Designing a minibinder around a tyrosine on a bacterial protein

A tyrosine, with a broad ring to pack against and a hydroxyl to hydrogen bond with, sat in the middle of the site we will look at. It belonged to the target, a predicted pPIWI-associating nuclease group 2 domain-containing protein from Bradyrhizobium. Every structure and binding effect described here was inferred by computation, and none was measured.

The target sequence: MAKERASSAASKQSHEIAEAVRNVEIADTEAWRDLDSLSSNTLVEAVEVFGDEIRFDGTRFEGPINVHVTLQYAKDVTLSETFPGRFEARWEGDAPSIDRVLVDTSSFTR

The starting design, a minibinder of 93 residues: QKIPLHLLYSVKKYPEERKKYIEVFYKFMLEEYGKYLSEDDKKFLKEKVDLIKKNLYDSKFVNEVVDDLLYFLKDFQEKHKDEIPGTYEDFNQ

Modelled complex:
């Protein structure tokens, strides 16, 4: 069964969850291993959250993201890329808590 | 610095992005490994990169040229294994 779209009350929590995900330190998440391995100095420029696509079940929230990066291969050799991903989070007490951030870098494999 | 083979695999996969990926690859090789590339090596790289740029939408030809580059890189990395830490991806795909 697909999770419900956010209700009015959960819409406020969903908005705060989205803000927390936008500000997450990607280097502290599971996504970093996949991103860090792509270049000698991977810089995360932005985490884009699709608020209309956030789903929730009780206090748990999930949704799609795009992670925008600059891949630096050498001092003057860079490439801007965007990788799709997802987050899992929950509302814990009176604050958002991010459980997982994942990124799909399969466009760069094989 | 490891050699980013995914740039060459992306040249194979994405005709609309081929020019971007091959130019980044070429710039990388010259900037990071120029001192290990002989003049013959540099001539070879330039010729192959130019062939791809002149034939962007001939995917069969581009794939053949990329394979030439991958074979060159495998040999080049083996010759300089003490200075080149490897590749981001496996040559044996």
């Amino acid at each position: 069964m697909a999770k419900e779209r956010a209700s009015s009350a959960a819409s406020k929590q969903s908005h705060e969850i989205a803000e927390a995900v936008r500000n997450v330190e990607i280097a502290d998440t599971e996504a970093w291993r996949d991103l860090d391995s792509l270049s000698s100095n991977t810089l995360v420029e932005a985490v884009e959250v699709f608020g209309d696509e956030i789903r929730f079940d009780g206090t748990r929230f999930e949704g799609p993201i795009n992670v925008h990066v600059t891949l630096q291969y050498a001092k003057d050799v860079t490439l801007s890329e965007t990788f799709p991903g997802r987050f899992e989070a929950r509302w814990e007490g009176d604050a958002p808590s991010i459980d997982r951030v994942l990124v799909d870098t399969s466009s760069f494999t094989r | 610095q490891k050699i980013p083979l995914h740039l060459l695999y992306s040249v194979k996969k994405y005709p609309e992005e081929r020019k971007k990926y091959i130019e980044v690859f070429y710039k990388f090789m010259l900037e990071e490994y120029g001192k290990y590339l002989s003049e013959d090596d540099k001539k070879f790289l330039k010729e192959k990169v130019d062939l791809i740029k002149k034939n962007l939408y001939d995917s069969k030809f581009v794939n053949e040229v990329v394979d030439d580059l991958l074979y060159f890189l495998k040999d080049f990395q083996e010759k300089h294994k003490d200075e080149i830490p490897g590749t981001y991806e496996d040559f044996n795909q």

That tyrosine was the target's Tyr73, on a strand. In the starting model, the binder met it with Pro4 from a loop, His6 and Leu7 from its first helix, and Val24 and Phe28 from its second. Nearby, the binder's Lys20 and Tyr21 faced the target's Leu79 and Glu81. Each round began from the best design so far.

Round one tried L7K, and the modelled interaction became much weaker. The binder's Leu7 had rested against the target's Tyr73, but with lysine there, the binder could not be placed reliably. The likely trouble was putting a charge where a nonpolar side chain had covered the ring.

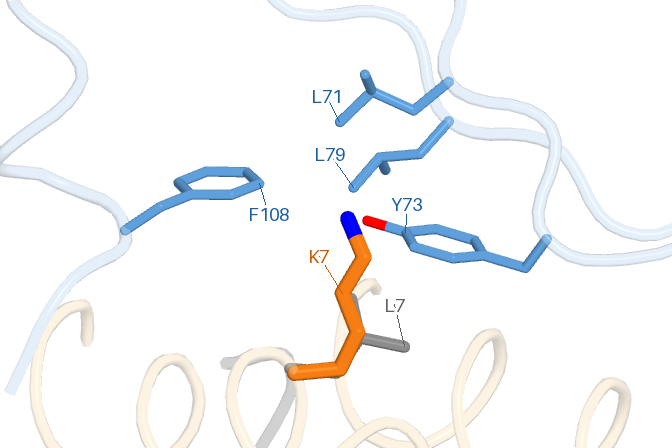
L7K overlaid on the earlier pose, with the old side chain in gray, the new one in orange and target residues Leu71, Tyr73, Leu79 and Phe108 in blue. Only one of the repeated predictions is pictured each time, with dashes for its possible hydrogen bonds; only those that persist from model to model count as bonds in the text.

Round two, V24W, also weakened the modelled interaction greatly. Val24 had touched the target's Tyr73 from the binder's second helix, and the mutant had no dependable pose. Tryptophan is hydrophobic too, but far larger, so it probably did not fit.

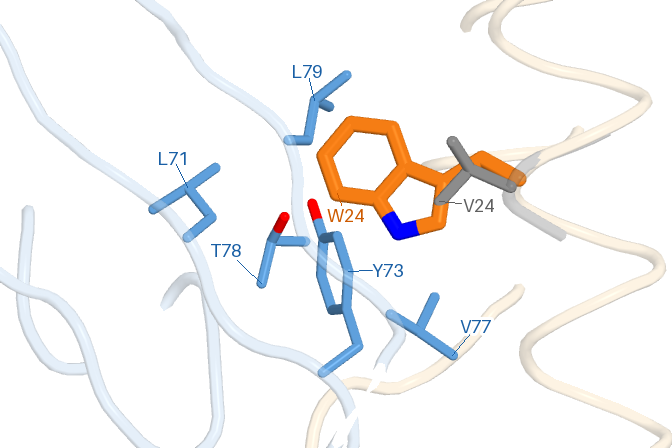
V24W overlaid on the earlier pose, near target residues Tyr73, Val77 and Leu79.

With F28K in round three, the modelled interaction was again far weaker. The binder's Phe28, a helical turn beyond Val24, had also leaned on the target's Tyr73. Lysine left the docking uncertain, plausibly because a flexible, charged chain is a poor substitute for a flat, nonpolar ring.

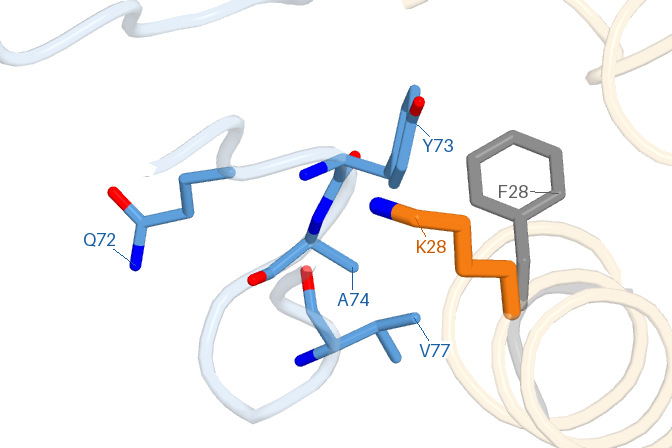
F28K overlaid on the earlier pose, with target residues Gln72, Tyr73, Ala74 and Val77.

Round four brought Y88N, which left the modelled interaction essentially unchanged. Neither tyrosine nor asparagine at this binder loop position made lasting contact with the target, which may explain the indifference. The mutation was not kept, and the starting design remained the best design so far.

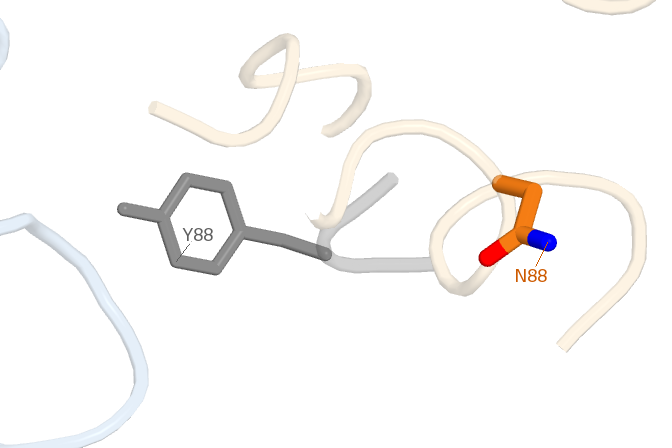
Y88N, with the old binder overlaid on the new pose and no target residue close enough to draw.

In round five, E32F+E89Y made the modelled interaction much weaker. The binder's Glu32, in the second helix, had lain against the target's Ala74, while its Glu89, in a loop, had no stable partner. No trustworthy pose emerged for the mutant. A bulky ring may have crowded the alanine, but the two mutations could not be judged separately.

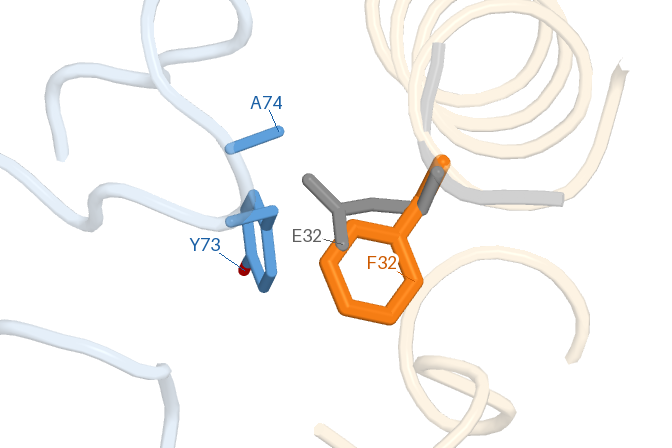
E32F beside target residues Tyr73 and Ala74.

Round six tried S10L, and the modelled interaction became stronger. Ser10, in the binder's first helix, had only grazed the target's Ser107 and Phe108, whereas leucine settled against Phe108. Its larger, nonpolar side chain presumably covered a ring that serine could hardly reach. The binder's Tyr14 also gained a hydrogen bond to the target's backbone at Ser107, and the binder's Phe28 picked up the target's Ala74. S10L was carried forward.

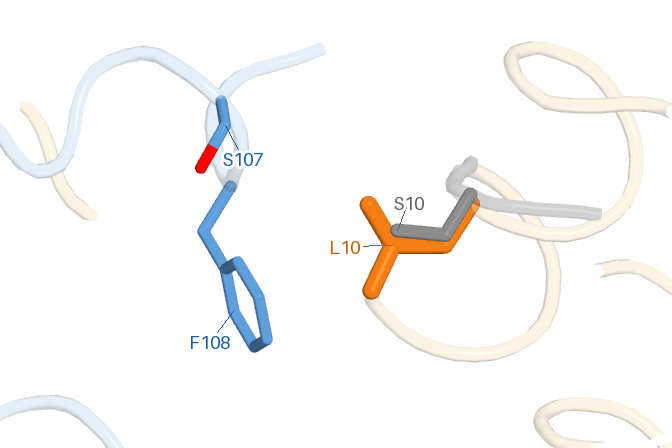
S10L beside target residues Ser107 and Phe108.

Y14V+K54E, in round seven, gave a weaker modelled interaction. Valine at binder loop position 14 lost the hydrogen bond that tyrosine had made to the target's Ser107 backbone. Position 54, in the binder's third helix, had no regular target contact as either lysine or glutamate. The lost bond was a plausible cause, although the charge reversal could have contributed.

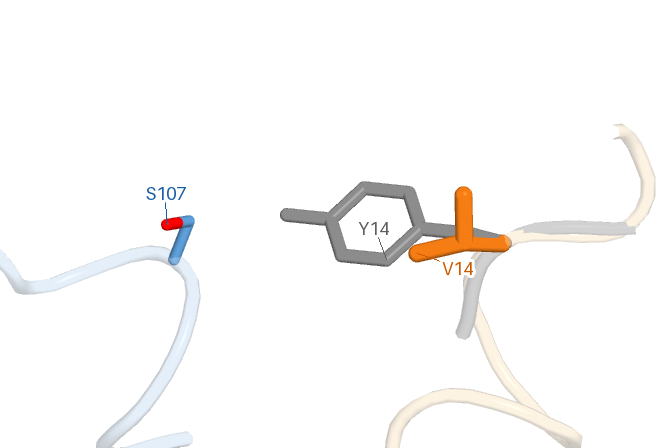
Y14V beside target residue Ser107.

Round eight repeated F28K, now on the design carrying S10L, and the modelled interaction weakened sharply. The binder's Phe28 had been touching the target's Tyr73 and Ala74, and lysine once more left no convincing pose. Apparently the added packing on the first helix could not make up for losing this ring from the second.

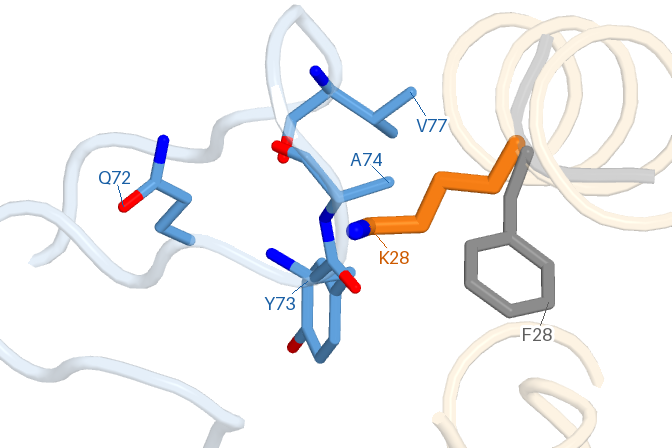
F28K overlaid on the earlier pose, among target residues Gln72, Tyr73, Ala74 and Val77.

In round nine, E17K+E89D made the modelled interaction stronger. Both positions lay in binder loops. Glu17 had lacked a stable partner, and lysine there just brushed the target's Glu81. Glu89 had skimmed the target's Arg110, and the shorter aspartate held no contact. Elsewhere, the binder's His6 gained packing on the target's Leu38, while the binder's Glu31 came away from the target's Val77.

Replacing a negative charge with a positive one near a glutamate may have helped, but such faint contacts explained little, and neither mutation was tested alone. Both joined S10L in the best design so far.

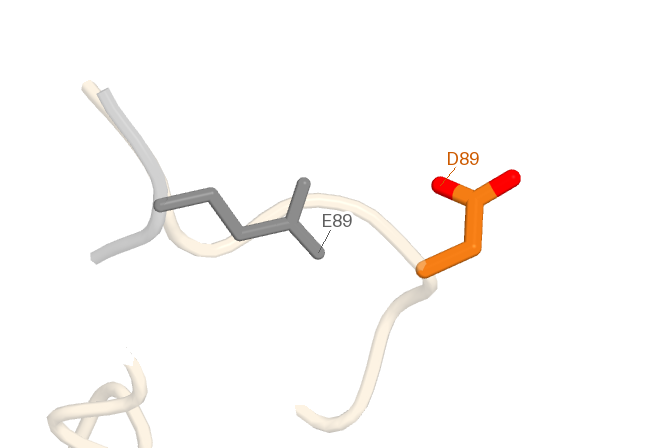
E89D, with the old binder overlaid on the new pose and no target residue within drawing range.

Round ten introduced Y21F, and the modelled interaction was much weaker. Tyr21, in the binder's second helix, had lain across the target's Leu79 and Glu81 and hydrogen bonded to that glutamate. Phenylalanine kept only the leucine contact, and the binder's Phe28 also lost touch with the target's Val77. The two side chains differ by just a hydroxyl, which suggested that its hydrogen bond mattered a great deal.

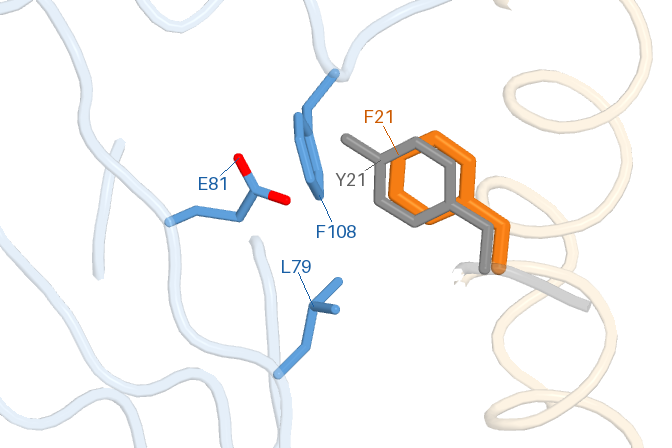
Y21F with target residues Leu79, Glu81 and Phe108.

A far weaker modelled interaction followed P4V+E31D in round eleven. The binder's Pro4 had touched the target's Tyr73, and valine did not. Aspartate at binder position 31 stayed near the like charge of the target's Asp76, as glutamate had, and added contact with Val77. The binder's Ile3 moved onto Tyr73, while its His6 let go of the target's Tyr73 and Leu38 and bonded to the Phe108 backbone. Losing the rigid proline may have rearranged this end of the binder, though the pairing left the cause open.

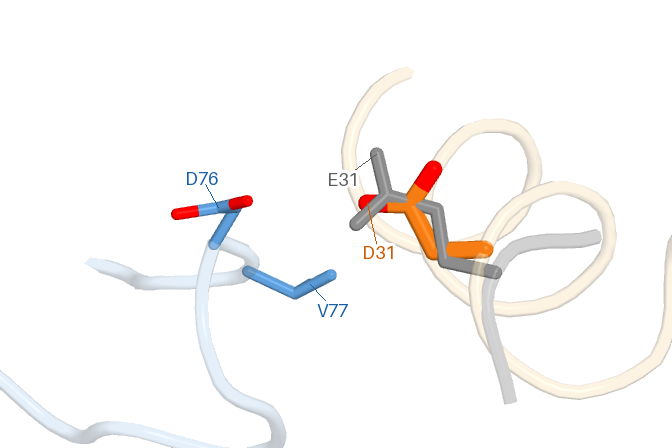
E31D beside target residues Asp76 and Val77.

Round twelve tested Y21K, which greatly weakened the modelled interaction. Lysine still reached the target's Leu79 and replaced the tyrosine's hydrogen bond to Glu81 with a salt bridge. However, the binder's Lys20 lost its own salt bridge to that glutamate, and its Lys13 lost a hydrogen bond to the target's Ser107 backbone. The adjacent lysines may have competed for one partner. Taken with Y21F, this suggested that the position needed both a ring and a hydroxyl.

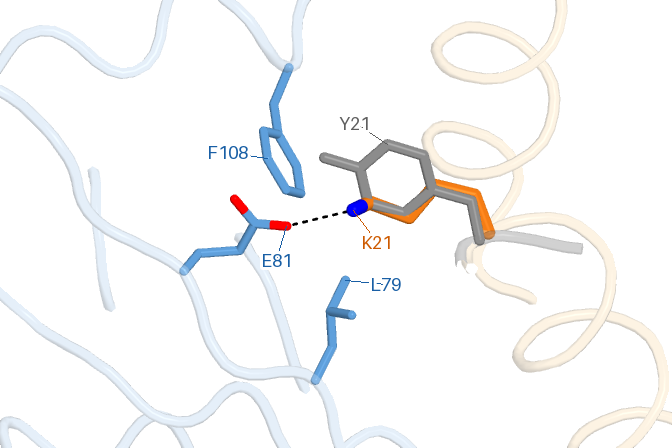
Y21K with target residues Leu79, Glu81 and Phe108.

With H6K in round thirteen, the modelled interaction came out much weaker. The binder's His6 had nestled among the target's Leu38, Tyr73 and Phe108 and hydrogen bonded to the tyrosine. Lysine scarcely reached Phe108. The binder's Pro4 and Leu7 also left Tyr73, and its Gln1 lost a hydrogen bond to the target's Ser40. New contacts elsewhere did not compensate, so the compact, polar histidine ring probably helped seat this whole segment.

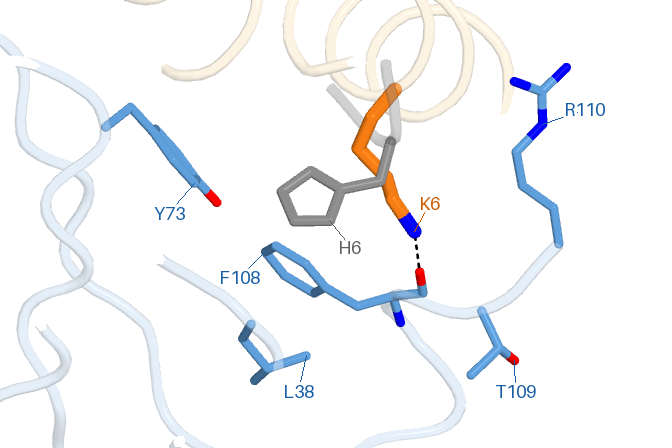
H6K among target residues including Leu38, Tyr73 and Phe108.

Round fourteen combined V24E+K27I, and the modelled interaction weakened by a wide margin. In the binder's second helix, Val24 had touched the target's Tyr73, and Lys27 had lain along the target's Val77 while hydrogen bonding to the Asp76 backbone. Neither replacement held a contact, and the binder adopted a different pose. A charge beside the ring, the loss of a hydrogen bond donor, or both could have been responsible.

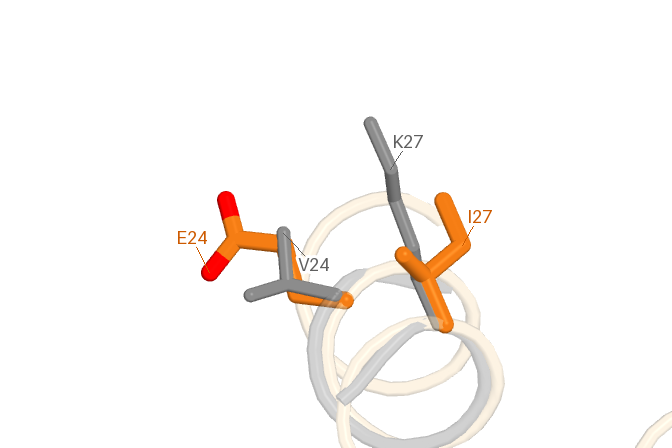
V24E+K27I, with the old binder overlaid on the new pose and no target residue near enough to show.

F28L+N92S, in round fifteen, left the modelled interaction far weaker. Leucine at binder position 28 retained the target's Tyr73 and Val77 but lost Ala74. Serine at binder loop position 92 gave up asparagine's slight touch on the target's Arg110. Despite some gains around the second helix, the binder's Gln1, Pro4 and His6 lost contacts. Hydrophobicity alone may have been insufficient at position 28, although F28L was not isolated.

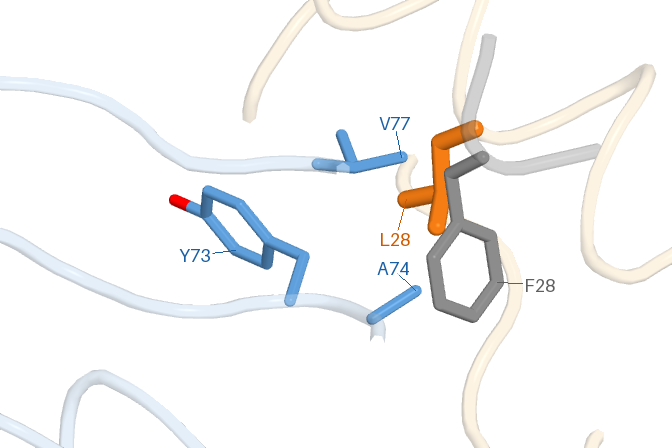
F28L with target residues Tyr73, Ala74 and Val77.

Round sixteen tried Y14E+K27E, and the modelled interaction got weaker. The binder's Tyr14 had by then only skimmed the target's Ser107, and glutamate made no lasting contact. At binder position 27, glutamate still touched the target's Val77 but lost lysine's hydrogen bond to the Asp76 backbone, which bonded to the binder's Glu31 instead. The binder's His6 and Phe28 also lost some packing. Extra negative charge near an aspartate was a possible cause, but either mutation could have contributed.

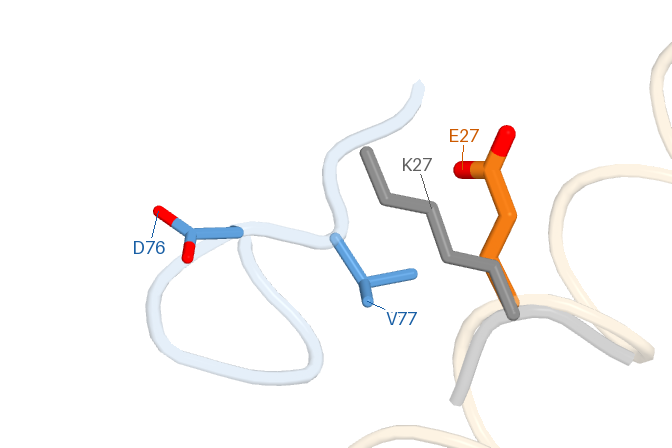
K27E beside target residues Asp76 and Val77.

The best design overall was therefore the one from round nine, carrying S10L+E17K+E89D. Its modelled interaction was much stronger than that of the starting design, and its interface was predicted with confidence.

The final sequence: QKIPLHLLYLVKKYPEKRKKYIEVFYKFMLEEYGKYLSEDDKKFLKEKVDLIKKNLYDSKFVNEVVDDLLYFLKDFQEKHKDEIPGTYDDFNQ

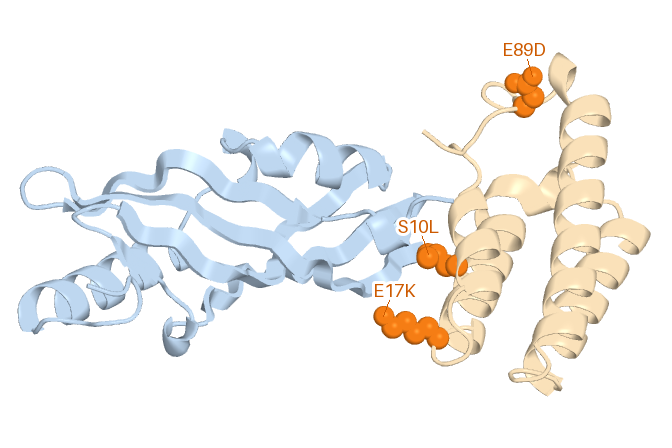
The whole final complex, with the target in pale blue, the binder in pale orange and the side chains changed by S10L+E17K+E89D as orange spheres.

So what did this target want from a binder? Around its Tyr73, the predictions favored a close-fitting, mostly nonpolar surface: histidine at binder position 6 to pack and hydrogen bond, leucine at 7, a small hydrophobic residue at 24 and an aromatic ring at 28. They also favored leucine at 10 against the target's Phe108, and tyrosine at 21 to cover the target's Leu79 while bonding to Glu81. With less certainty, because these mutations came in pairs, they favored proline at 4, and lysines at 17 and 27 near the target's acidic residues.

The changes to avoid, according to the same predictions, were putting charged side chains against the target's Tyr73, adding bulk at binder position 24, and giving up the tyrosine at binder position 21, even in exchange for a salt bridge.